# Designing a minibinder for glycine cleavage system H protein

The target, this protein's lipoyl-binding domain from Listeria innocua serovar 6a: SYIIGITDFAQDQLGDIVFVELPEVGDTVTKGDSIGSIESVKTVSDFYAPVTGKVVAVNETLEDEPELINSNPYDTGWILKLT

The 72-residue starting binder: EEEKKERRKKIAEAIAEEAEKQWPESGTLHPIFEDDDGTITVIPQNEDGSQPPDAKPLTLDEDDPAVLEILA

Backbone model:
Amino acid sequence: SYIIGITDFAQDQLGDIVFVELPEVGDTVTKGDSIGSIESVKTVSDFYAPVTGKVVAVNETLEDEPELINSNPYDTGWILKLT
Amino acid sequence: EEEKKERRKKIAEAIAEEAEKQWPESGTLHPIFEDDDGTITVIPQNEDGSQPPDAKPLTLDEDDPAVLEILA
């Protein structure tokens, strides 16, 4: 399985993240597919699957606290898990 | 647990720094992911969501001697 997020450099380039769109648990994604988006105060970037797999978890906390991606991208700012 | 999380963070920072050097352009996202073995990988993602055609994932294993040297 895989735990997926973005790097500290990516969040810094995006700026303050205000909204994320995530796939549903149970969705099957293929590497390169658009599976969601990350919206900051500067821009909206599509988020594409880095590997093929099935979504087994999404970080629902990001619905209320999307800024966790900015403040703690490698721990509490995780985005989704694929198997 | 706390030591493993701090070590994972340092590895993630090291590979992210290398990714920034390889793909420094504004608007390039650096999706980062960790598998069950503790291997951390960064794959570049262009602003339009595509990956560079010749890009290969950057991977550092937490047990890799080069990673241990960076963390030292």

The binder's first strand pairs with the target backbone at I3, G5 and T7. Its first helix lies against target F9, Y74 and D75, while its second strand reaches Y48 and P50. All structures and changes in binding here come from computation, not experiment.

Each variant is made from the parent sequence, the best design so far. Mutated residues belong to the binder, and their contact partners to the target.

## Variant 1

Problem: K5 forms a salt bridge with D75, A12 touches Y74, E25 grazes Q13, and I32 pairs with G5 while contacting I6, T7 and Y74. What do K5R, A12Y, E25L and I32N do?

Solution: They are predicted to diminish binding sharply, and are dropped. No reliable pose emerges; polar asparagine may suit the I32 site poorly.

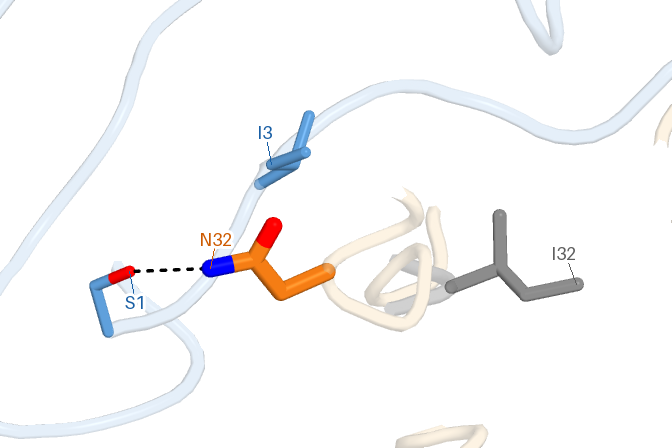
I32N near target S1 and I3, with the old binder overlaid on the new pose (old side chain gray, new orange, target blue). Dashes in these pictures mark polar contacts in a single prediction; the text counts only contacts that most of the models share.

## Variant 2

Problem: K5 bridges to D75, strand residue P31 brushes G5, I6 and F47, and loop residues N46 and K56 lack partners. How do K5R, P31I, N46Y and K56E fare?

Solution: This set is predicted to boost binding and becomes the parent sequence. R5 keeps the bridge, Y46 grazes Y48, and I31 nestles against F47 and P50. Isoleucine plausibly suits both the strand and this hydrophobic patch better than proline.

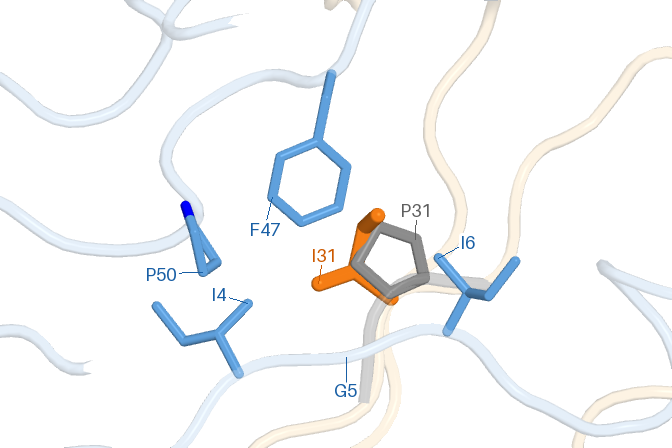
P31I with target F47 and P50.

## Variant 3

Problem: A12 touches Y74, H30 pairs with T7 and contacts F9, and D48 skims Y48. What follows from A12W, H30Y and D48W?

Solution: The mutations are predicted to diminish binding and are discarded. Y30 preserves its contacts, W12 adds I3 and G5, and W48 reaches Q13 and L14. However, binder I32 loses packing against G5 and I6, perhaps crowded by W12.

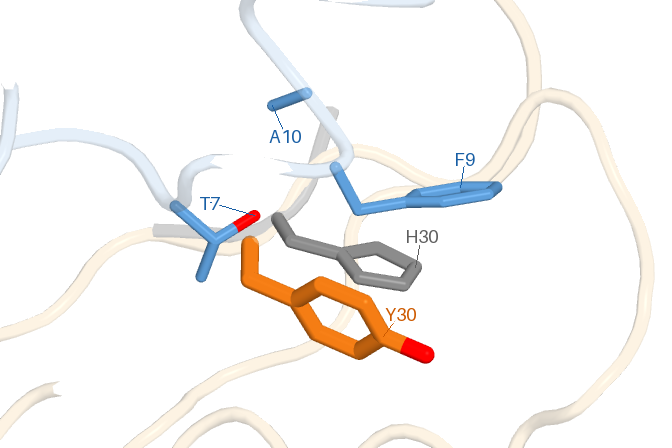
H30Y with target T7, F9 and A10.

## Variant 4

Problem: In a loop, G27 grazes Q13 and T28 lacks partners. In the sheet, F33 contacts Y2, I4, P50 and V51, and I43 touches P50. What about G27D, T28L, F33Y and I43V?

Solution: Together they are predicted to boost binding, and carry forward. Y33 keeps the same partners, V43 eases off P50, and neither loop residue engages. These contacts leave the gain unexplained.

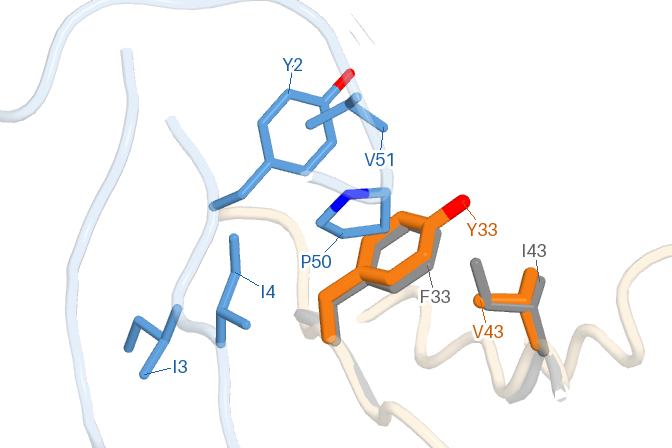
F33Y and I43V with target Y2, I4, P50 and V51.

## Variant 5

Problem: S26 brushes Q13, E34 pairs with I3, Q45 hydrogen-bonds to Y48's backbone, and L68 lacks partners. What do S26A, E34D, Q45L and L68K bring?

Solution: Predicted to diminish binding greatly, they are rejected. The binder shifts, D34 meets Y2, L45 meets P50, and pairing with target I3 and T7 disappears. Aspartate's low strand preference and leucine's lack of a hydrogen-bonding side chain may contribute.

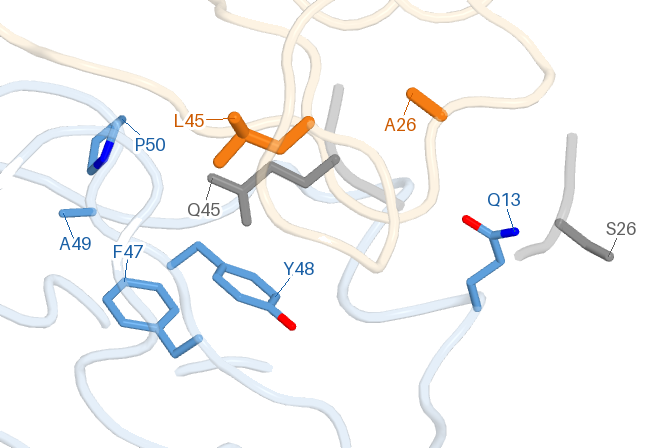
Q45L and S26A with target Q13, Y48 and P50.

## Variant 6

Problem: Loop residues E1 and Q51 and strand residues I40 and L60 make no lasting target contact. What comes of E1S, I40F, Q51Y and L60Y?

Solution: The combination is predicted to boost binding and is kept. Only Y51 reaches the target, brushing K31, A49 and P50. The aromatics might instead act by steadying the binder's fold.

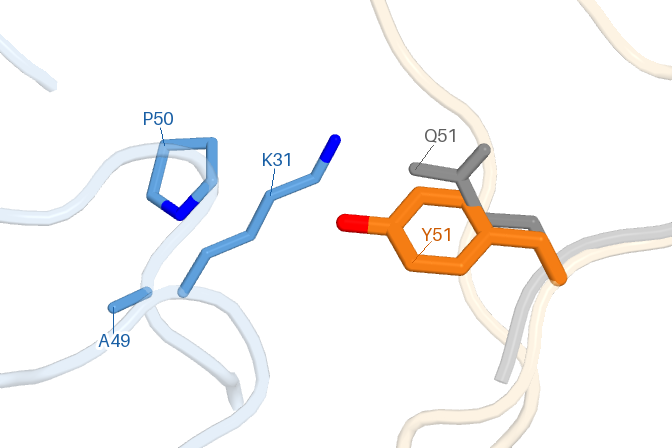
Q51Y with target K31, A49 and P50.

## Variant 7

Problem: A12 touches Y74, Y33 covers the patch around I4, E34 pairs with I3, and D35 contacts Y2. How do A12L, Y33F, E34F and D35V fare?

Solution: They are predicted to diminish binding steeply, so the parent sequence stands. All retain their partners, but binder D36 loses its hydrogen bonds to target S1's backbone. Added bulk may unsettle the strand's end.

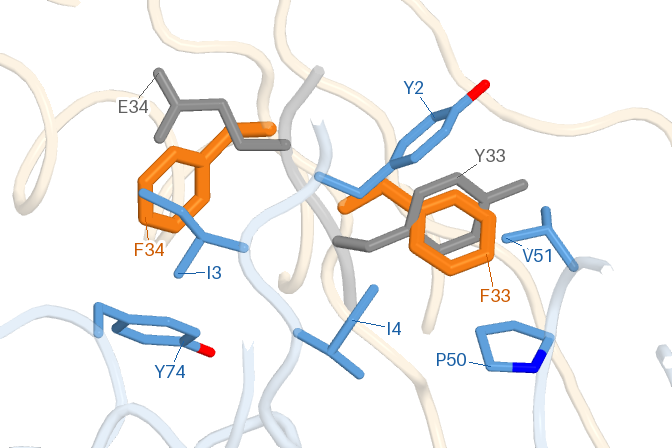
Y33F and E34F with target Y2, I3, I4 and P50.

## Variant 8

Problem: R5 bridges to D75, loop residue D36 hydrogen-bonds to target S1, and Q45 to Y48. What happens with R5H, D36H and Q45E?

Solution: This variant is predicted to diminish binding and is set aside. H5 trades the salt bridge for a hydrogen bond, H36 retains only backbone pairing, and E45 scarcely reaches Y48. Weakened polar anchors are a likely cause.

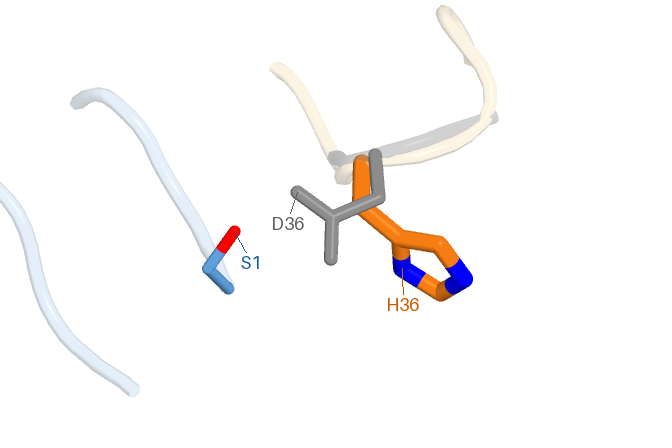
D36H with target S1.

## Variant 9

Problem: A16 touches T7, P24 grazes F9, H30 pairs with T7, and L71 lacks partners. What results from A16E, P24K, H30I and L71I?

Solution: The set is predicted to diminish binding severely and is dropped. The binder slides, I30 lands on F47 and P50, and pairing with target T7 and G5 breaks. E16 gains contacts but approaches target D8, so repulsion may contribute.

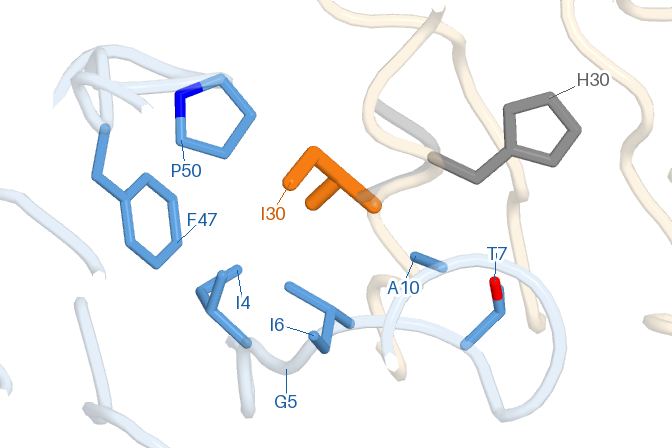
H30I with target T7, F47 and P50.

## Variant 10

Problem: E20 rests on F9, P24 brushes it, D27 lacks partners, and V42 touches T7. What do E20F, P24N, D27N and V42F do?

Solution: They are predicted to diminish binding sharply, leaving the parent sequence unchanged. F20 and F42 keep those partners, N24 disengages, and N27 meets Q13. Binder H30 and I32 lose some packing, suggesting that the rings disturb the paired strand.

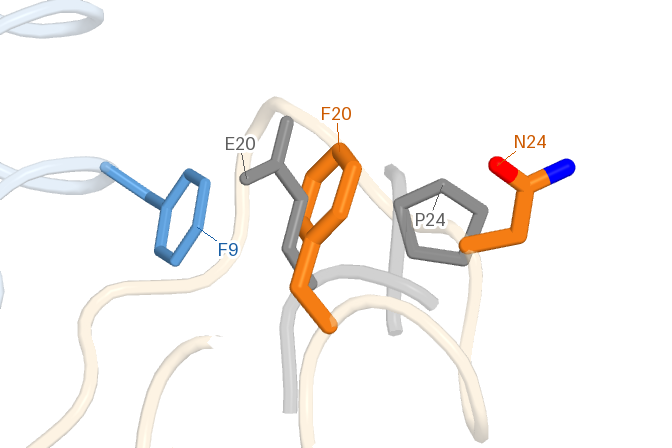
E20F and P24N with target F9.

## Variant 11

Problem: L29 lies against L14 and F47, D36 holds target S1, and G49 skims Y48. What about L29R, D36L and G49Y?

Solution: Predicted to diminish binding greatly, these are discarded. No dependable pose remains. Arginine probably suits the hydrophobic patch poorly, and leucine cannot reproduce aspartate's side-chain hydrogen bonds.

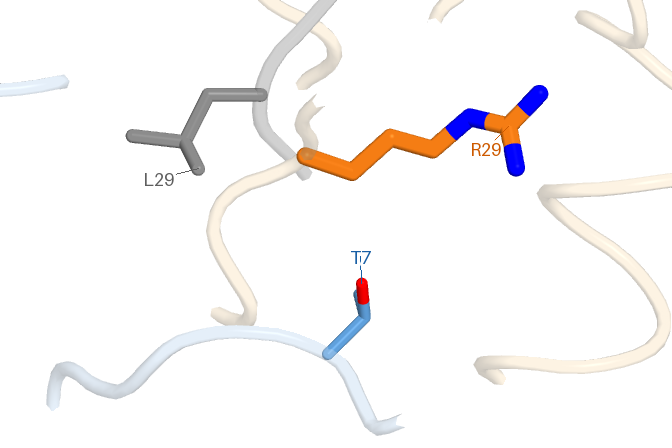
L29R near target T7, with the old binder overlaid on the new pose.

## Variant 12

Problem: Along the first helix, R5 bridges to D75, R8 grazes I3 and Y74, and E13 touches Y74. How do R5Y, R8W and E13M fare?

Solution: The trio is predicted to diminish binding steeply and is rejected. W8 and M13 contact Y74, Y5 disengages, and binder K9 takes over the bridge. Binder I31 leaves P50, so rearranging the helix contacts may cost packing elsewhere.

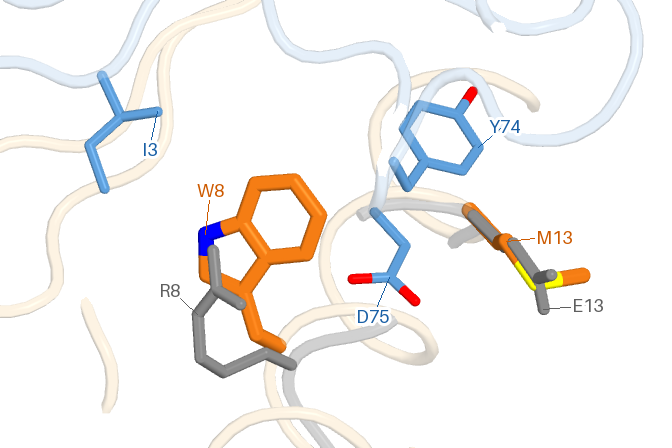
R8W and E13M with target I3, Y74 and D75.

## Variant 13

Problem: E13 touches Y74, while H30, I32 and E34 pair with T7, G5 and I3. What follows from E13V, H30S, I32L and E34F?

Solution: They are predicted to diminish binding severely and are not kept. No trustworthy pose forms. Although pairing uses the backbone, side chains probably help hold it in register.

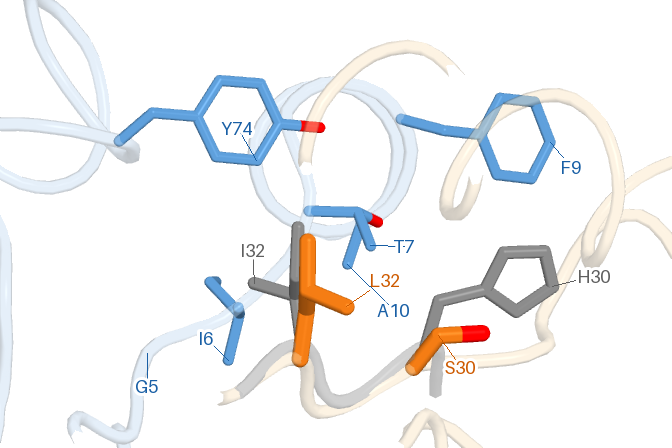
I32L and H30S with target G5, T7, F9 and Y74.

## Variant 14

Problem: In the helices, K9 brushes N72 and Y74, while E17 and A66 lack partners. What do K9R, E17K and A66V bring?

Solution: This variant is predicted to boost binding and becomes the parent sequence. R9 merely grazes Y74 and the others stay clear, so contacts explain little. Added positive charge might complement the acidic target.

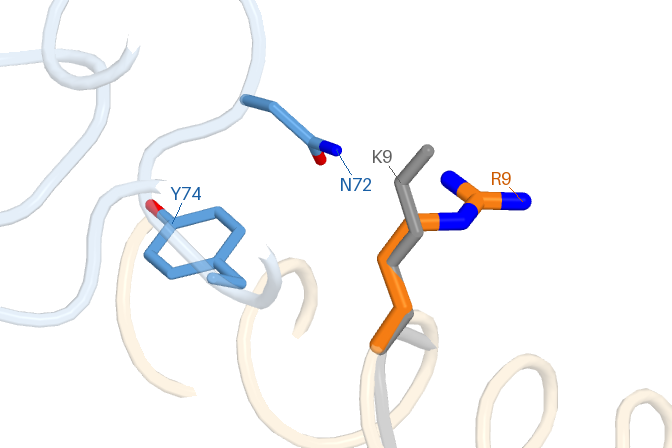
K9R with target N72 and Y74.

## Variant 15

Problem: Helix residues I15 and I70 and loop residue D54 have no regular target partners. What comes of I15V, D54G and I70A?

Solution: They are predicted to boost binding and are retained. None engages the target, but binder R8 now rests on I3 and hydrogen-bonds to Y74's backbone, while binder V42 leaves T7. Smaller side chains may let the first helix settle differently.

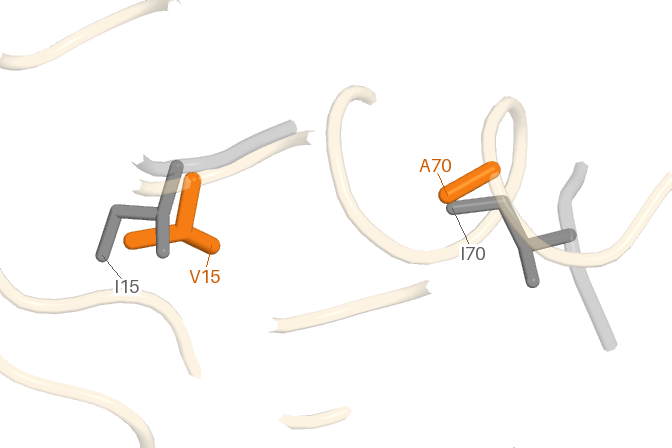
I15V and I70A, with no target residue close enough to draw.

## What the target wants

Variant 15 is the best overall, with far better predicted binding than the start: SEEKRERRRKIAEAVAKEAEKQWPESDLLHIIYEDDDGTFTVVPQYEDGSYPPGAEPLTYDEDDPVVLEALA

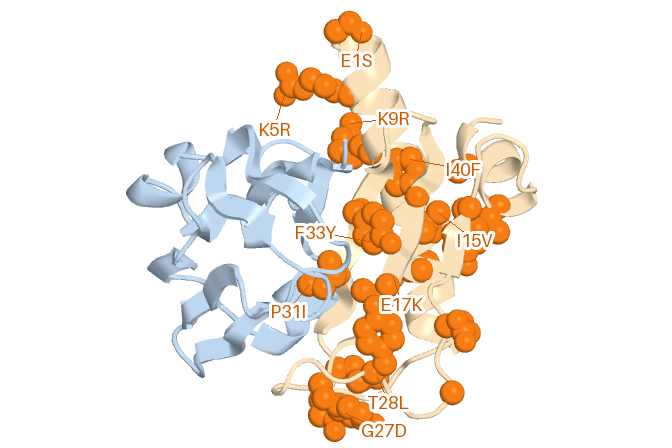
The final complex, with the target pale blue, the binder pale orange and side chains changed from the start as orange spheres.

The predictions favor a binder strand whose H30, I32 and E34 pair with target T7, G5 and I3. Hydrophobic side chains alternate with these: L29 against target L14 and F47, I31 against F47 and P50, and an aromatic at 33 against Y2, I4, P50 and V51. Around them, the favored polar anchors are binder R5 to D75, D36 to S1, and Q45 to Y48, with small alanines at 12 and 16 facing Y74.

The predictions disfavor sets that enlarge those alanines, put charge at 29, weaken the anchors or replace the paired residues. Several predicted gains come instead from positions with little target contact. Because the mutations always come in groups, each individual preference remains an inference.